A lysine at the very start of the target chain marks one edge of this site, on a bacterial NAD(P)H-dependent oxidoreductase. Beside it lie a beta strand and an alanine-rich helix. The binder is a nanobody, numbered sequentially along its chain. All structures and binding outcomes here are computed, and none is measured.

Target: MKITVLVGNPGAKSRTLALAQSLAEAIVSRLGLDDAAVQTIDLADHASELFDWGSATVSAFNTAVAGSDLVLVASPTYKAAYTGMLKAFLDRYDTNGLAGVIAIPVMTGGSPAHMLAPDTTLRPLLVELGASVPTRSLYVMTSQLDGMDAIFSQWLDANERALAGALRIPA

Starting nanobody: QVQLQESGGGLVQAGGSLRLSCAASGSTFSDNVMGWYRQAPGKQRELVAVIYNRKPNYADSVKGRFTISRDNAKNTVYLQMDSLRPEDTAVYYCNALSLSTSTPSYWGQGTQVTVSS

Folding the sequences together gives this model.
């Protein structure tokens, strides 16, 4: 099982990254995936290469995301949507470039006014690229980060059946 | 530290086939993005094929002719090159990239492929 945390925050080692990594750990624990390889791609570390179509590093990251069984796609909320940085990375895929990937949209924000931003902006983008998104998206306000374990538990209670079903790979 | 050793290059007639191998040592092979790049004289190094987990990706110029595969038990990645053309003549390099943001990519020494017309 290969799990990738993809983070589109312009600043490295962001709160959005920490949230997404913690959610990945909660999923591994809840679903009993203790032998899963969990890896993180923090796009802030590679911002200068995102528009270089010849970048070996960014091309490898595109391939790794497309080859993952599960991808948590994480972004802060900018202008009621995901970041331009995340879009620049995702624009490098061809049609159906994420076919076979199970994706979870994850966003952070400062206002409840944007609680549907992941489902109305990021989920449609991932589906356009061919990913399957079997769960509700997760939106967490930055004021709620100290209580994120309870948020994860409730989210997993509601979504674990759909997620576990999607991650069962036929022999 | 990861070491990569390419083999299988040589001279082949147009329309022929070659199989390149890249043996990796010193790391967890299955957690890396493995790839083949090539550099023709006077040109920049370009992507040929990469693979992660079981998902390959190919440059448009080689789709349908080249196949990348990996054998995790042997820590080896392969490039099967069929229907070779003179424009495929280049030095072919194996590449390994860990997905950690602090881990550098590793390159092999390269193997020459020459396709005669």
């Amino acid at each position: 099982m290969k799990i990738t945390v993809l983070v589109g925050n312009p600043g490295a080692k962001s709160r959005t990254l920490a949230l997404a990594q913690s959610l990945a750990e909660a999923i591994v624990s809840r679903l009993g995936l203790d032998d899963a390889a969990v890896q993180t791609i923090d796009l802030a570390d590679h911002a200068s290469e995102l528009f270089d179509w010849g970048s070996a590093t960014v091309s490898a990251f595109n391939t790794a995301v497309a080859g993952s069984d599960l991808v948590l796609v994480a972004s802060p909320t900018y202008k009621a949507a995901y970041t331009g940085m995340l879009k620049a990375f995702l624009d490098r895929y061809d049609t159906n470039g994420l076919a076979g990937v199970i994706a979870i949209p994850v966003m952070t924000g400062g206002s409840p006014a944007h609680m549907l931003a992941p489902d109305t902006t990021l989920r449609p983008l991932l589906v356009e690229l061919g990913a399957s998104v079997p769960t509700r998206s997760l939106y967490v306000m930055t004021s709620q980060l100290d209580g994120m374990d309870a948020i994860f538990s409730q989210w997993l209670d509601a979504n674990e059946r759909a997620l576990a079903g999607a991650l069962r790979i036929p022999a | 530290q990861v070491q990569l050793q390419e083999s299988g290059g040589g001279l082949v007639q147009a329309g022929g086939s070659l199989r390149l191998s890249c043996a990796a040592s010193g790391s967890t092979f299955s957690d890396n993005v493995m790839g083949w790049y090539r550099q023709a004289p006077g040109k920049q190094r370009e992507l040929v094929a990469v693979i992660y987990n079981r998902k390959p990706n190919y440059a448009d110029s080689v789709k349908g002719r080249f196949t990348i595969s990996r054998d995790n038990a042997k820590n080896t990645v392969y490039l099967q090159m069929d229907s070779l053309r003179p424009e495929d003549t280049a030095v072919y390099y194996c590449n390994a990239l860990s997905l950690s943001t602090s881990t550098p990519s590793y390159w092999g020494q390269g193997t020459q492929v020459t396709v005669s017309s």

Initially, the binder's Ser30 and Asp31 in CDR1 meet target Lys2. In CDR2, Tyr52 spans target Lys2, Thr63, Ala64 and Gly67, while Leu97 and Leu99 in CDR3 rest against target Phe61.

## Mutant 1

S30M, D31E, N57D and T101D together are predicted to hurt binding badly. The binder's Ser30 had hydrogen-bonded to the backbone of target Lys2, and Asp31 had formed a salt bridge with its side chain. Methionine lacks serine's hydroxyl, which may matter, but the mutant cannot be placed reliably, so its new contacts are unknown.

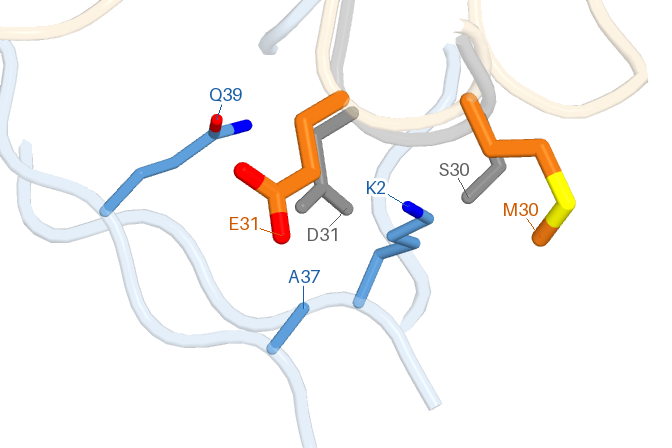
D31E and S30M near target Lys2, Ala37 and Gln39, with old side chains gray, new ones orange and target residues blue. Here and below, any dashes link polar atoms that lie close in one sampled model; the text goes by what most predictions agree on, which may be fewer bonds.

## Mutant 2

Swapped into the starting design, I51Y, L97R, L99D and T101G sharply impair predicted binding. No dependable pose emerges. Both binder leucines had covered target Phe61, and burying charged groups against an aromatic ring would probably cost them their favorable contact with water.

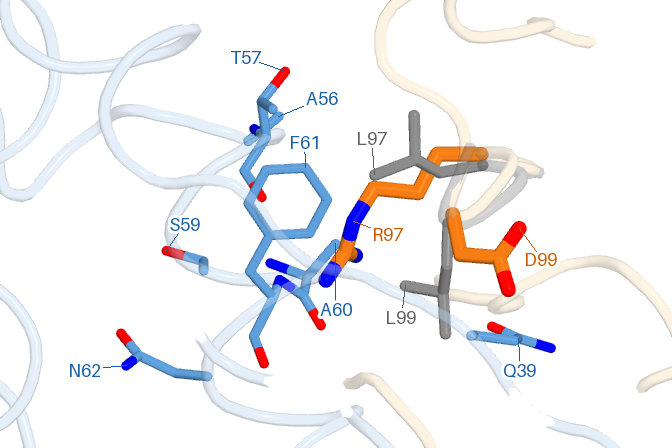
L99D and L97R, laid onto the earlier pose, near target Gln39, Ala60 and Phe61.

## Mutant 3

Once I51F, N53V and L97Q are in the sequence, expected affinity is much lower. The binder's Asn53 had hydrogen-bonded to the backbone of target Gly67, which a valine side chain cannot do. Glutamine also brings a polar amide to target Phe61. With the pose uncertain, either explanation is an inference.

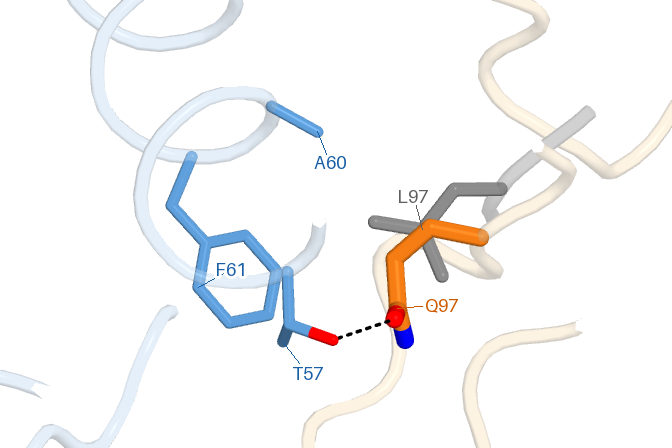
L97Q beside target Thr57, Ala60 and Phe61.

## Mutant 4

I51N, L97M and T101M are modelled to hurt binding severely, leaving no trustworthy pose. The binder's Ile51 and Thr101 had only grazed the target, and methionine keeps position 97 hydrophobic, so the contacts explain little. Position 51 usually faces a nanobody's core, where asparagine could unsettle CDR2.

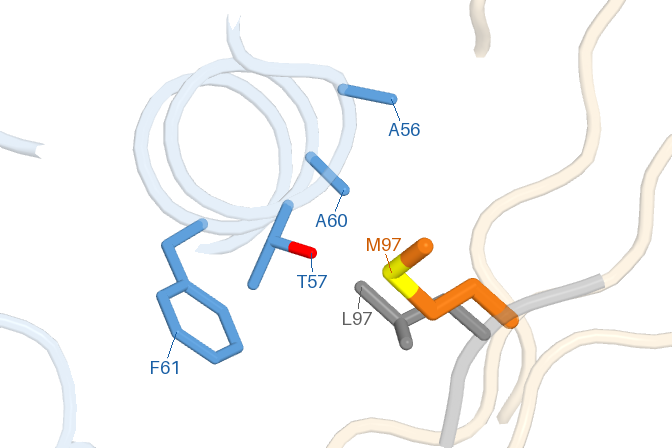
L97M near target Ala56, Thr57, Ala60 and Phe61.

## Mutant 5

Introducing S30T, Y52L, N53T and L97Q greatly weakens predicted binding. The binder's Tyr52 had contacted four target residues and hydrogen-bonded to target Gln39. Leucine offers neither its flat ring nor its hydroxyl, though the other substitutions and an unresolved pose prevent singling it out.

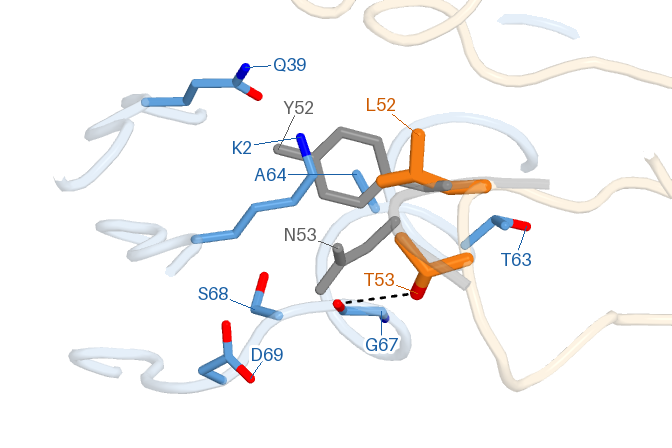
Y52L and N53T near target Lys2, Gln39, Ala64 and Gly67.

## Mutant 6

With S30D, V33L and Y52L, computed affinity is far lower, and placement is again unreliable. The binder loses its Tyr52 ring, this time with Asn53 and Leu97 intact. Its Val33 had also rested on target Ala60, where leucine's different branching may fit poorly.

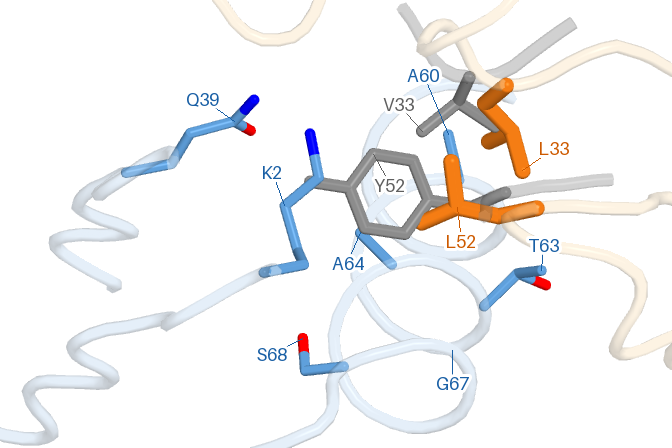
Y52L and V33L near target Gln39, Ala60, Thr63 and Ala64.

## Mutant 7

D31R, V50L, N53P and L99S are predicted to hurt binding heavily. No credible pose is found, but the old contacts suggest several causes. Arginine replaces the binder's acidic partner for target Lys2 with a like charge, proline removes the amide that reached target Gly67, and serine offers little to cover target Phe61.

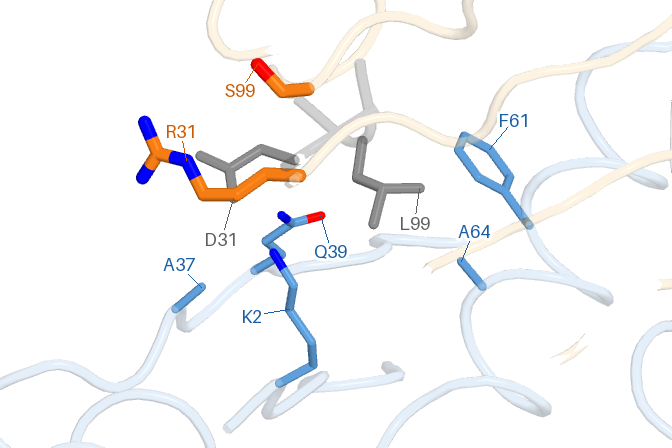
L99S and D31R, laid onto the earlier pose, near target Lys2, Gln39 and Phe61.

## Mutant 8

Swapping in Y52N, K55R and T101N strongly impairs modelled binding. Asparagine is probably too small to span the surface that the binder's Tyr52 covered. Arginine keeps the charge of Lys55, which lay against target Ala66 and Gly67, but its own position cannot be established.

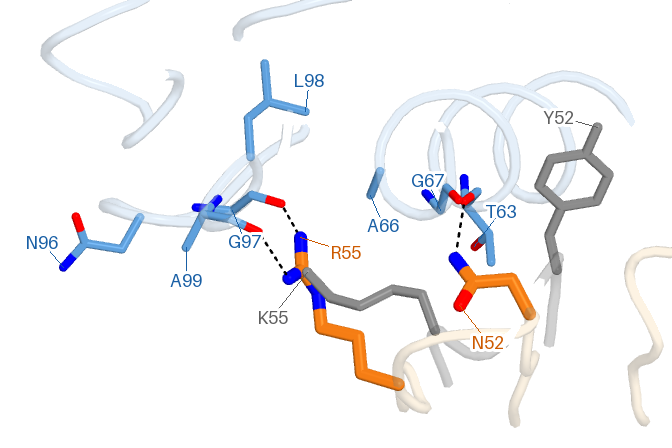
Y52N and K55R near target Thr63, Ala66 and Gly67.

## Mutant 9

Once Y52F, K55Q and T101R are present, expected affinity is lower, though the drop is less extreme. Phenylalanine preserves the binder's ring but loses the hydroxyl that bonded to target Gln39. The ring may soften the loss, although the pose remains doubtful. The starting sequence is still the best design so far.

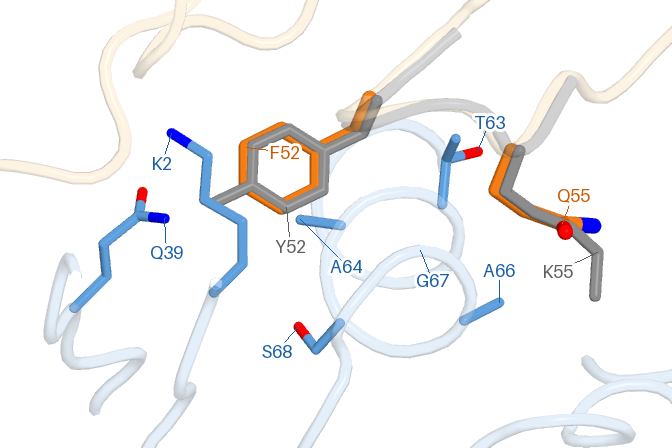
Y52F and K55Q near target Lys2, Gln39, Ala66 and Gly67.

## Mutant 10

D31E, N57G and L99F are predicted to help binding greatly. The binder's Phe99 keeps leucine's contacts with target Gln39, Phe61 and Ala64 and also reaches Ile41, plausibly filling this largely hydrophobic patch better. Glu31 gives up the salt bridge and only brushes target Lys2, while Gly57, like the asparagine before it, skims target Thr63.

Elsewhere, binder Leu47 and Val50 gain contacts with target Ala56 and Ala60, while Val33 loses Ala60 and Tyr52 loses Thr63. No substitution can take sole credit, and all three carry forward.

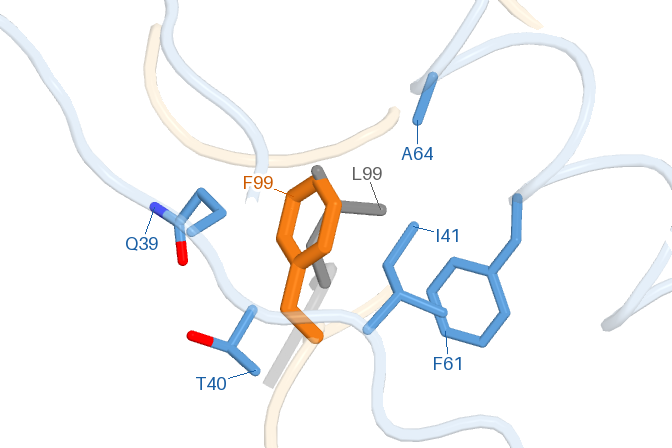
L99F among target Gln39, Thr40, Ile41, Phe61 and Ala64.

## Mutant 11

Swapped into the best design so far, N53E, K55Y, L97I and T101K sharply impair predicted binding, and the pose becomes uncertain. Glutamate cannot donate a hydrogen bond to the backbone of target Gly67 as the binder's Asn53 could. Binder Thr101 now lies against target Asp45, so lysine looks attractive there, but any benefit fails to rescue this combination.

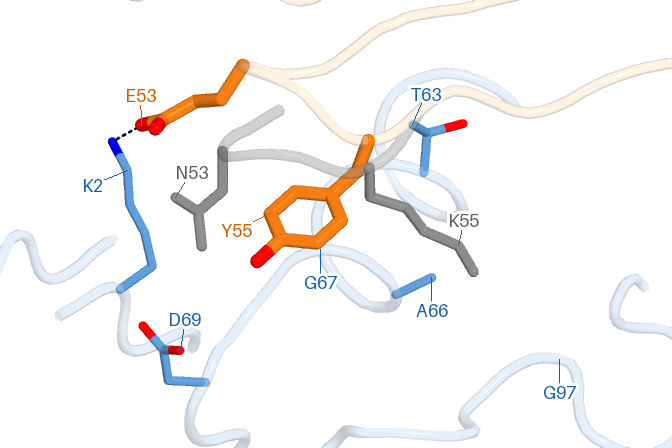
K55Y and N53E near target Lys2, Ala66, Gly67 and Asp69.

## Mutant 12

With K55A, P56S and T103E in the sequence, computed affinity is higher. The binder's Ala55 keeps target Ala66 but releases Gly67. Its neighbor Arg54 now settles against Gly67 and hydrogen-bonds to the backbones of target Ser68 and Gly100. Ser56 still only grazes target Thr63, and Glu103 has no lasting contact.

Shortening the lysine or removing the proline may let CDR2 reposition its arginine. All three substitutions are kept.

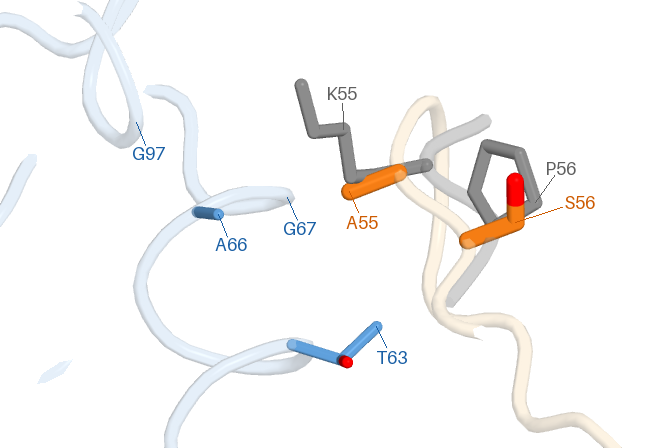
K55A and P56S near target Thr63, Ala66 and Gly67.

## Mutant 13

V33W, N53S, R54M and A55K are predicted to hurt binding severely, with no reliable placement. Methionine cannot make the side-chain hydrogen bonds available to the binder's Arg54, and serine may fall short of target Gly67. Tryptophan could also crowd the helix at target Ala60, where Val33 had regained contact.

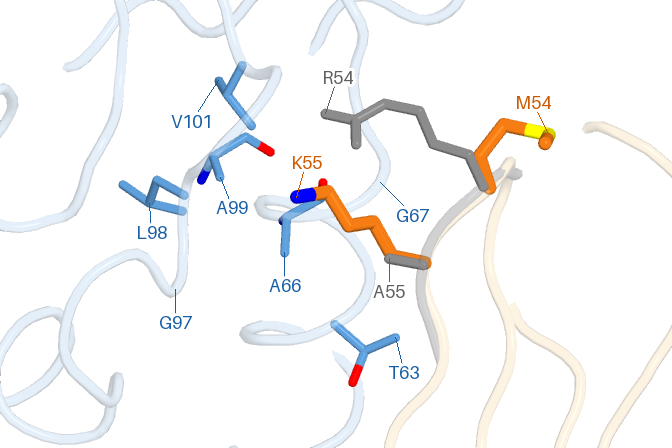
R54M and A55K, laid onto the earlier pose, near target Ala66, Gly67 and Val101.

## Mutant 14

Adding S30N, I51L, Y52F and L97Y to the best design so far greatly impairs modelled binding. The binder's Asn30 and Phe52 keep their predecessors' contacts, Leu51 stays peripheral, and Tyr97 extends from target Phe61 to Thr57 and Ala60.

Binder Val33 and Trp107 gain contacts, but Leu47, Val50 and Arg54 lose their packing on target Ala56, Ala60 and Gly67, respectively. The larger residue at 97 may shift the binder along the helix, though the contacts do not clearly account for so large a loss.

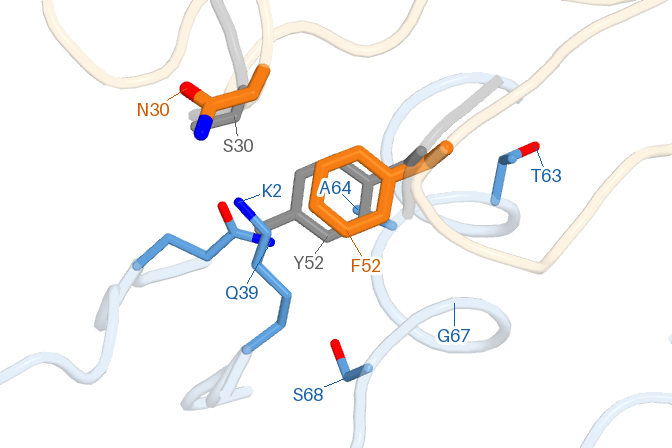
Y52F and S30N near target Lys2, Gln39, Thr63 and Gly67.

## Mutant 15

Once E31D, V33I, F99L and P104K are in place, predicted affinity is higher. The binder's Asp31 restores the salt bridge with target Lys2, and Ile33 contacts target Ala64 instead of Ala60. Leu99 gives up Ala64, keeps target Gln39, Ile41 and Phe61, and forms a backbone-to-backbone hydrogen bond with target Thr40. Lys104 makes no persistent contact.

Binder Tyr52 hydrogen-bonds to target Gln39 again and Glu103 bonds to target His46, while Thr101 leaves target Asp45. Two substitutions from mutant 10 are thus reversed, suggesting that their value depends on their surroundings. All four changes are kept.

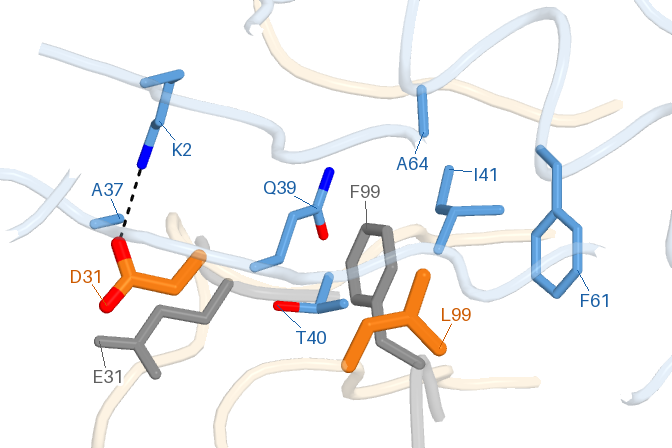
F99L and E31D near target Lys2, Thr40, Ile41 and Phe61.

## What the target asks of a binder

Mutant 15 is the best design overall, with a confidently modelled interface and predicted binding far stronger than at the start. Its net substitutions are V33I, K55A, P56S, N57G, T103E and P104K.

Final nanobody: QVQLQESGGGLVQAGGSLRLSCAASGSTFSDNIMGWYRQAPGKQRELVAVIYNRASGYADSVKGRFTISRDNAKNTVYLQMDSLRPEDTAVYYCNALSLSTSEKSYWGQGTQVTVSS

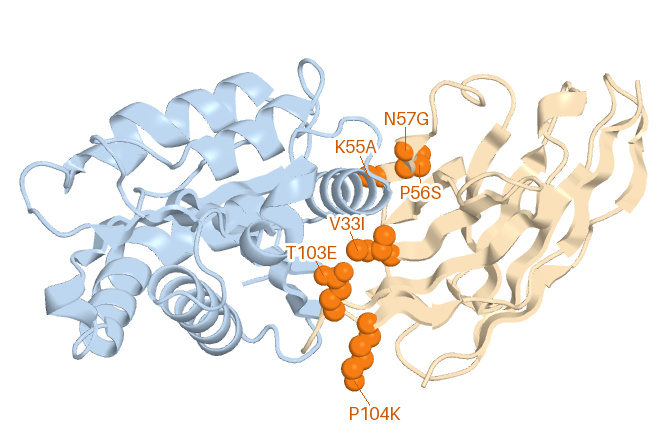
The final complex, with the target pale blue, the binder pale orange and side chains that differ from the start as orange spheres.

The predictions favor hydrophobic cover for the target's helix and polar partners around its edges. Binder position 99 suits leucine or phenylalanine against target Ile41 and Phe61. Valine or isoleucine at 33, Val50, and framework Tyr37 and Leu47 cover the helix's small side chains.

Around target Lys2 and Gln39, the favored binder residues are Ser30, Tyr52 and an acid at 31, with aspartate forming the salt bridge. At the helix end, Asn53 and Arg54 bond to the target backbone, and Arg54 finally pairs with target Asp69. A small residue at 55 fits beside them, and Glu103 reaches target His46.

The predictions discourage polar or charged side chains facing target Phe61, a positive charge facing target Lys2, and great bulk at binder position 33. Every mutant replacing binder Ser30, Ile51, Tyr52, Asn53, Leu97 or Thr101 also fares worse in the models. Those substitutions always come in groups, so they are grounds for caution rather than evidence that each residue is indispensable.